User: The target is a DUF2795 domain-containing protein from Cupriavidus: MTQKQTDQGKSGSSGKGAAQGGKGGEGGREEPSPIDVQKSLKGIDFPATKDDILSRARDGGASEEVMAELEQLPERDYDSPAEISRELGKLH

The starting minibinder is: SAAAARALRRVLWQLQFLAYNILTQRYNIPEEDDDEELEAVADEVIDEFRRVNRKGAESPAEAAELERALSSLSRSELKRMVRRTKRRARAQ

Folding the sequences together gives this model.
């Protein structure tokens, strides 16, 4: 193999990514309502980062289910509640 | 299809989130269920949904799928969703 040519190996089952695949199916079960999420974010200022959203939700008394859903938001700035809604909607 | 059903769930989740936000932030949870007001809130909810989903669509196919799901909802269904969301906001 060495063709290492590098790095082109063969027998290749070492480190195949398929064994590590994440999947999003489990995160949607028993989902919090949109209203539960909104209530936990009351008072949040925009723009907000994901960390700002998580911190506000925790301080707002978010349930573990609400927190788990918000943890799935992409890392980015959110300019409005509507953008949060768009990203959370993708999880349902 | 499963994809169509998922798109509809996604749309409905987002619409409820937006309706709650609009009712509490823009309308101060109006006391009466006036048909004109329900129509106005529904229009604003649709406008916000379209604004964010056009801006954040990952492909033209995704945008079309979400728009078809939105269009499958009747005005009566949208107004009932707004009325239900308003009732929940008042109970809070």
């Amino acid at each position: 193999m060495t063709q290492k040519q590098t790095d082109q190996g063969k027998s290749g089952s070492s480190g195949k990514g398929a064994a590590q695949g994440g999947k999003g199916g489990e995160g949607g079960r028993e989902e919090p309502s949109p209203i539960d999420v909104q209530k936990s974010l009351k008072g949040i200022d925009f723009p907000a980062t994901k960390d700002d959203i998580l911190s506000r939700a925790r301080d707002g008394g978010a349930s573990e289910e609400v927190m788990a859903e918000l943890e799935q938001l992409p890392e980015r700035d959110y300019d409005s509640p509507a953008e949060i809604s768009r990203e959370l909607g993708k999880l349902h | 299809s499963a994809a169509a059903a998922r798109a509809l769930r996604r749309v409905l989740w987002q619409l409820q989130f937006l309706a709650y936000n609009i009712l509490t932030q823009r309308y101060n949870i109006p006391e009466e269920d006036d048909d004109e007001e329900l129509e106005a809130v529904a229009d604003e909810v649709i406008d916000e949904f379209r604004r964010v989903n056009r801006k954040g669509a990952e492909s033209p196919a995704e945008a079309a799928e979400l728009e078809r799901a939105l269009s499958s909802l009747s005005r009566s269904e949208l107004k009932r969703m707004v009325r239900r969301t308003k009732r929940r906001a008042r109970a809070q």

How does it sit?

Expert: Its first helix lays W13 and F17 against target P34, V37 and their neighbours, with Y20 beside target I35. Its second helix meets target A82, E83 and R86, and its fourth also reaches I35. All structures and outcomes here are predictions, with no measurements behind them.

User: With that as the baseline, what does the binder variant F17→I/K55→Y do?

Expert: F17 nestles among target P34, V37, Q38, P81, I84 and S85, while K55 forms a salt bridge with target E83. The variant ranks far lower and has no reliable placement. Losing the ring, the charge or both could be responsible.

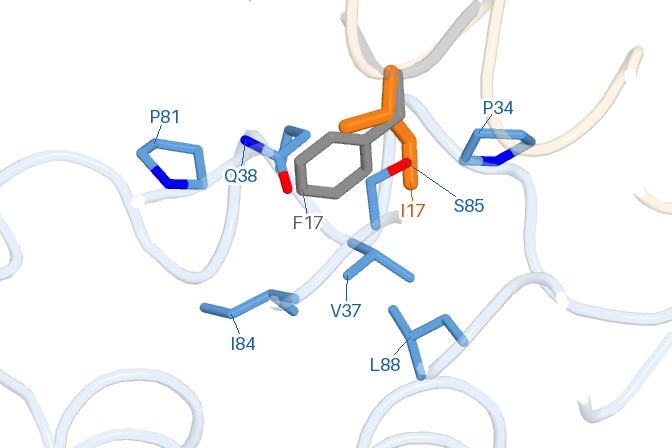
F17→I near target P34, V37 and I84, with the old side chain gray, the new one orange and target residues blue. Only one of the repeated predictions is pictured each time, with dashes for its possible hydrogen bonds; the discussion ignores those that don't recur across predictions.

User: What about Q16→M?

Expert: Q16 rests against target P34. The ranking is essentially unchanged, so the baseline stays. Methionine touches the same proline, suggesting the amide is dispensable.

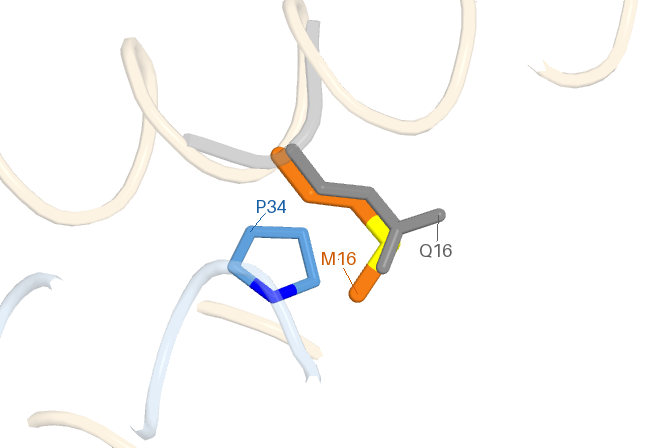
Q16→M beside target P34.

User: And Q14→Y/G56→E?

Expert: Q14 lies against target S85 and R86, and G56, in the second helix, grazes that arginine. The predicted loss is large, and no dependable pose emerges. Tyrosine may be too bulky, but this pair cannot separate the swaps.

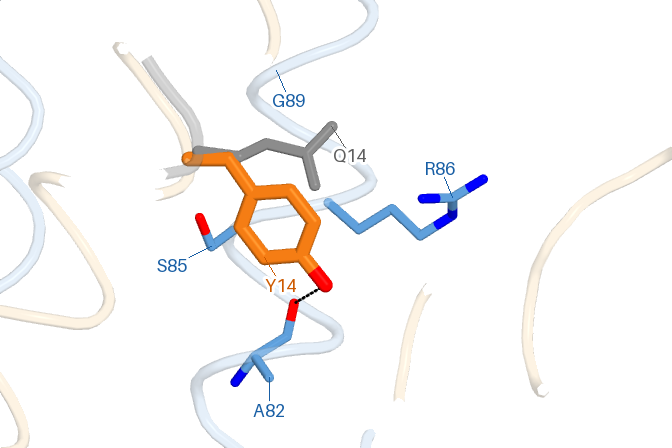
Q14→Y near target S85, R86 and G89.

User: How does Q14→T/F17→H fare?

Expert: Both original residues touch target S85, with F17 also covering the patch around target V37. This scores far below the baseline, without a trustworthy pose. The more polar histidine may suit that patch poorly, though threonine could contribute.

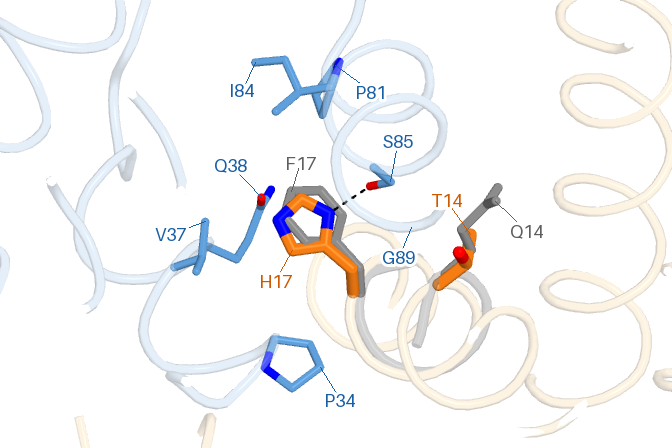
Q14→T/F17→H near target V37, I84 and S85.

User: What happens with Q14→N/Y20→I?

Expert: Q14 meets target S85 and R86; Y20 spans target I35, Q38 and K39. The variant ranks lower. N14 hydrogen-bonds to target S85 and the R86 backbone, but I20 misses target K39. Binder R10 and W13 also lose contact with target G89 and V37, respectively. Reduced packing may outweigh the new bonds.

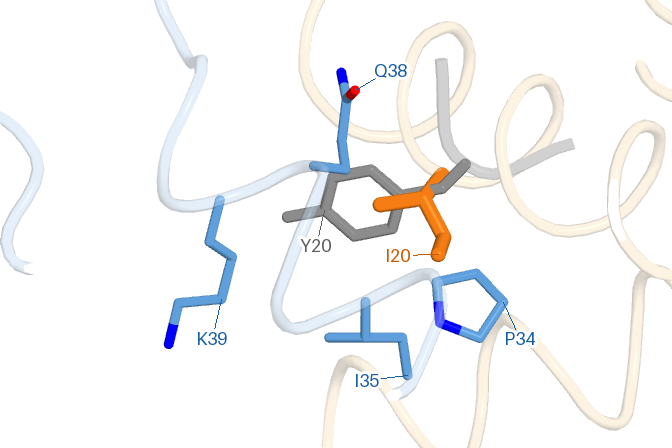
Y20→I beside target I35, Q38 and K39.

User: And N53→S?

Expert: N53, in the second helix, only brushes target R86. The result is level with the baseline. Serine makes no lasting contact, so little seems to be at stake.

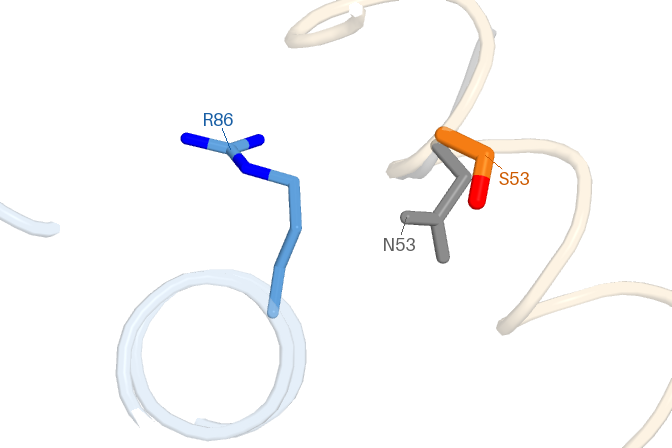
N53→S near target R86.

User: What about W13→K/N21→D?

Expert: W13 contacts target P34, V37 and L88 and hydrogen-bonds to target H92; binder N21 touches target P81. The pair heavily underperforms in silico, leaving its placement uncertain. Putting charges against largely nonpolar surfaces is a plausible cause.

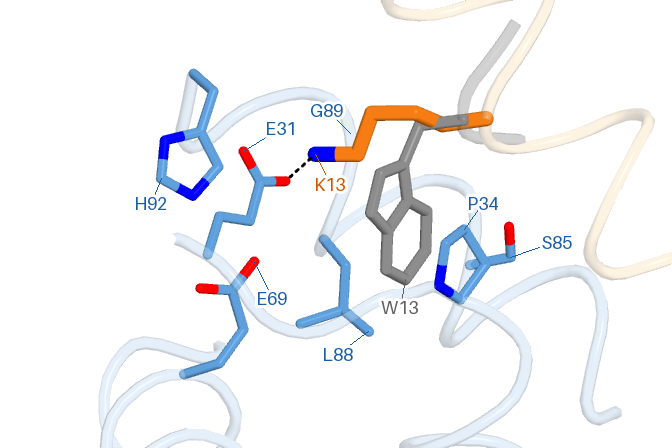
W13→K near target P34, L88 and H92.

User: What does F17→R do alone?

Expert: F17 occupies the hollow lined by target P34, V37, P81 and I84. The variant is predicted to bind far worse. No credible pose results, probably because a flexible, charged side chain suits this hydrophobic site poorly.

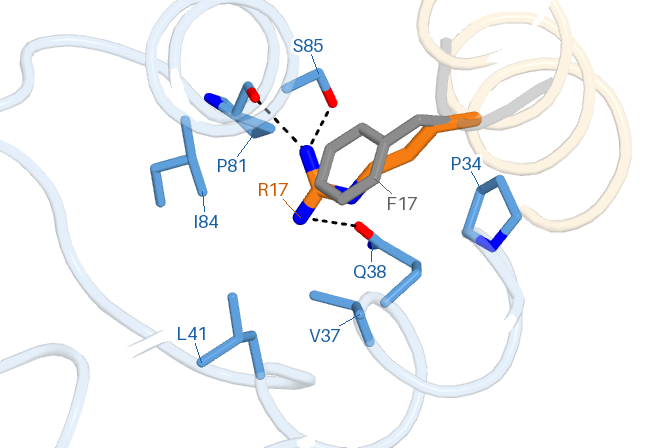
F17→R among target P34, V37, P81 and I84.

User: And R6→H/W13→M?

Expert: R6, in the first helix, skims target H92, while W13 lies against it and target P34, V37 and L88. This is a large predicted loss, with no reliable pose. Methionine lacks tryptophan's broad ring and hydrogen-bond donor, a likely cause, although neither swap is isolated.

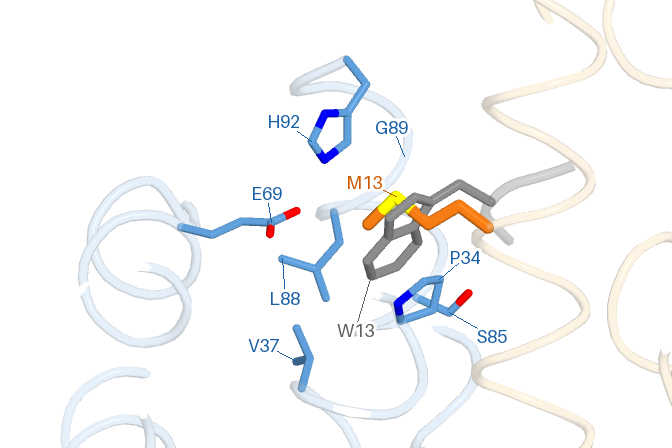
W13→M near target V37, L88 and H92.

User: How about R10→S/R88→E?

Expert: R10, in the first helix, touches target G89 and the similarly charged K90; R88, in the fourth, touches target I35. The variant ranks higher and becomes the baseline. S10 hydrogen-bonds to the target G89 backbone, and E88 still meets target I35. Binder W13 and Q14 gain hydrogen bonds to target P32 and S85, respectively. Relieved repulsion may help, but either swap could account for the gain.

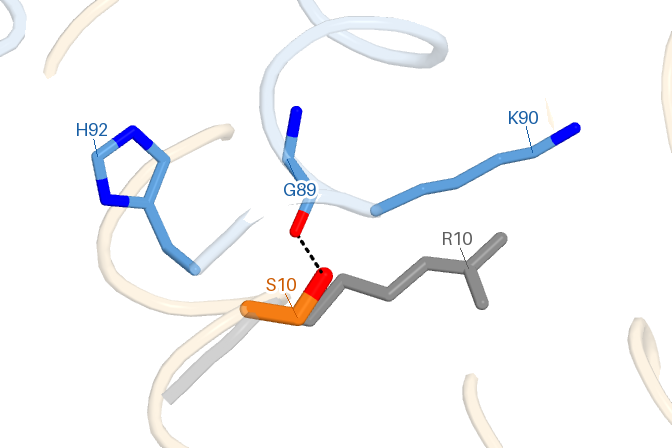
R10→S near target G89 and K90.

User: From there, what does V52→S/N53→W do?

Expert: V52, in the second helix, leans on target A82 and R86; N53 has no persistent partner. It scores below the baseline. S52 adds a hydrogen bond to target R86 and W53 lies against target R86 and K90, but binder R51 loses its bond to target S80. The changed polarity or bulk may unsettle this helix's fit.

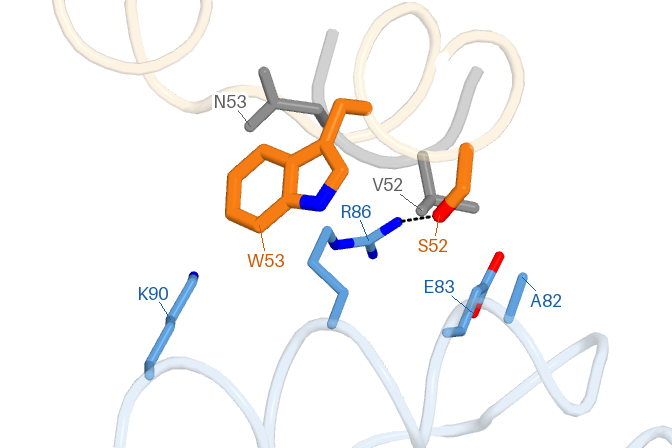
V52→S/N53→W near target A82, R86 and K90.

User: And G56→E by itself?

Expert: In this baseline, G56's backbone hydrogen-bonds to target R86. The swap brings a predicted gain and is carried forward. E56 keeps that bond, packs against target E83 and R86, and forms a salt bridge with target R76; binder E62 also pairs with target R86. These additions apparently outweigh repulsion from target E83 and E87. That points toward Q14→Y in the earlier pair's loss, though the baseline differs.

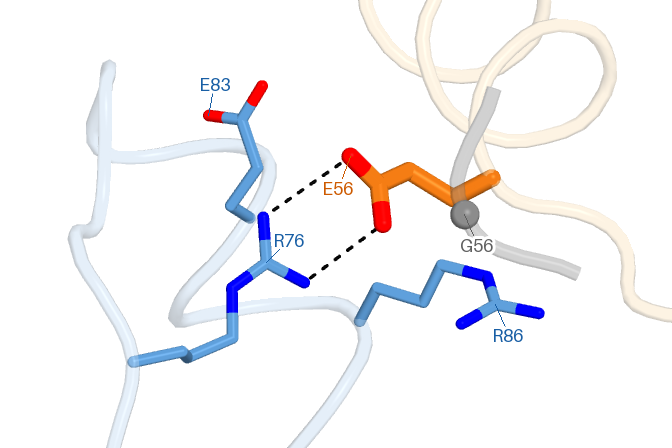
G56→E among target R76, E83 and R86.

User: What about V52→F?

Expert: V52 now sits against target A82 and E83. The variant ranks far lower. Phenylalanine also reaches target R86, but binder L18, E48 and E56 lose contacts with target S85, A82 and R76, respectively. The ring probably crowds a close fit.

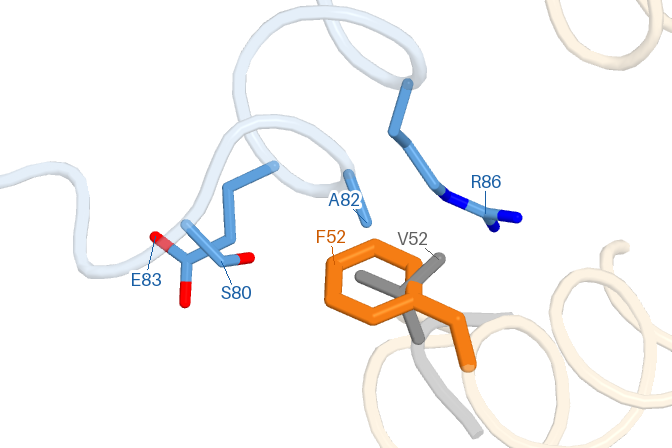
V52→F near target A82, E83 and R86.

User: How does F17→L compare?

Expert: F17 stretches from target P34 and V37 across to P81 and I84. Leucine scores far below the baseline. It picks up target L88 but loses P81 and I84, suggesting that hydrophobicity is insufficient without the ring's reach and shape.

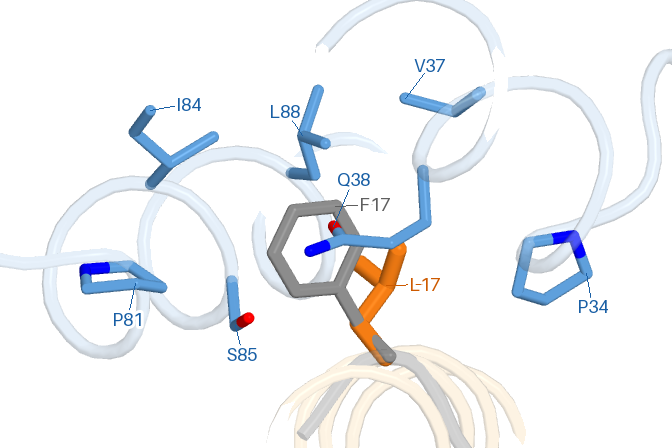
F17→L among target V37, P81, I84 and L88.

User: And K55→R/S71→Q?

Expert: K55 pairs with target D79 and E83; S71, in the third helix, has no stable target contact. The ranking hardly moves, and the baseline stands. R55 keeps only the bridge to target E83, which may suffice, and Q71 finds no partner.

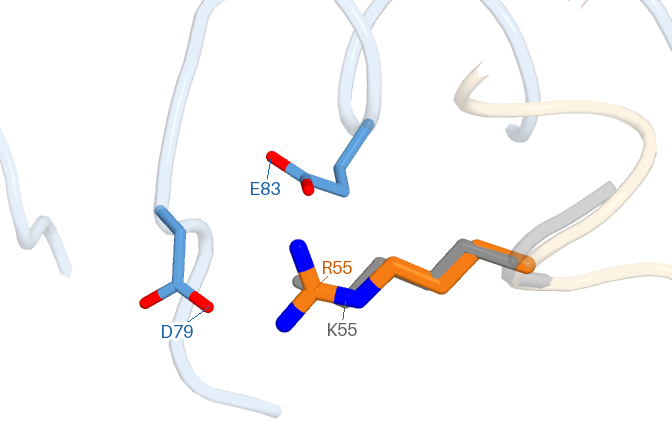
K55→R near target D79 and E83.

User: What does E62→D do?

Expert: E62, in the third helix, forms a salt bridge with target R86. The variant roughly ties the baseline and is not kept. The shorter aspartate loses the bridge, while binder N53 gains a hydrogen bond to that arginine, perhaps compensating.

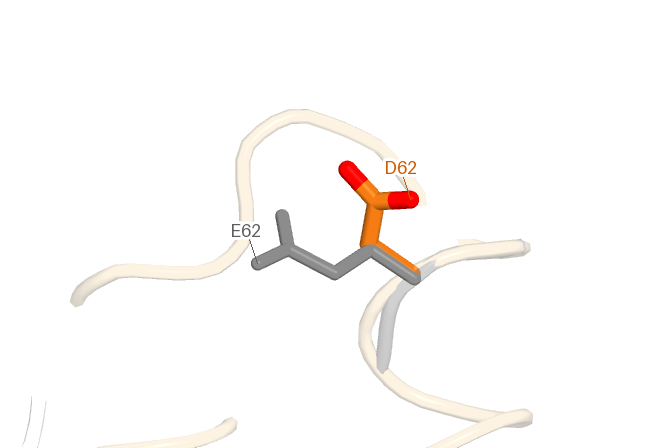
E62→D, with the old binder overlaid on the new pose and no target residue close enough to draw.

User: Which design comes out best?

Expert: The one carrying R10→S/G56→E/R88→E, which ranks far above the start and has a confidently predicted interface: SAAAARALRSVLWQLQFLAYNILTQRYNIPEEDDDEELEAVADEVIDEFRRVNRKEAESPAEAAELERALSSLSRSELKRMVRRTKREARAQ

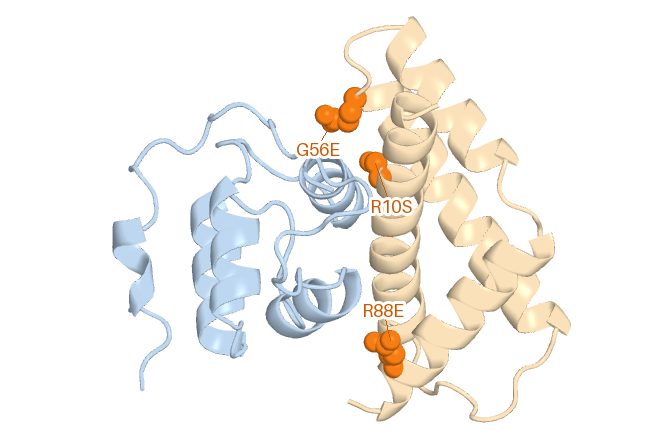
The final complex, with the target pale blue, the binder pale orange and the changed side chains as orange spheres.

User: So what does this target want from a binder?

Expert: The predictions favor an aromatic face on the first helix. Phenylalanine at binder position 17, reaching target P81 and I84, has the clearest support. Keeping W13, Q14 and Y20 also looks favorable, though that evidence comes from paired swaps. Position 52 appears to suit a compact nonpolar side chain against target A82.

Around that core, they favor glutamate at binder position 56, facing target R76, and binder S10 together with E88. Binder positions 16, 53, 55, 62 and 71 tolerate the modest swaps tried. They disfavor arginine or smaller side chains at 17, a bulky ring at 52, and possibly positive charge beside target K90.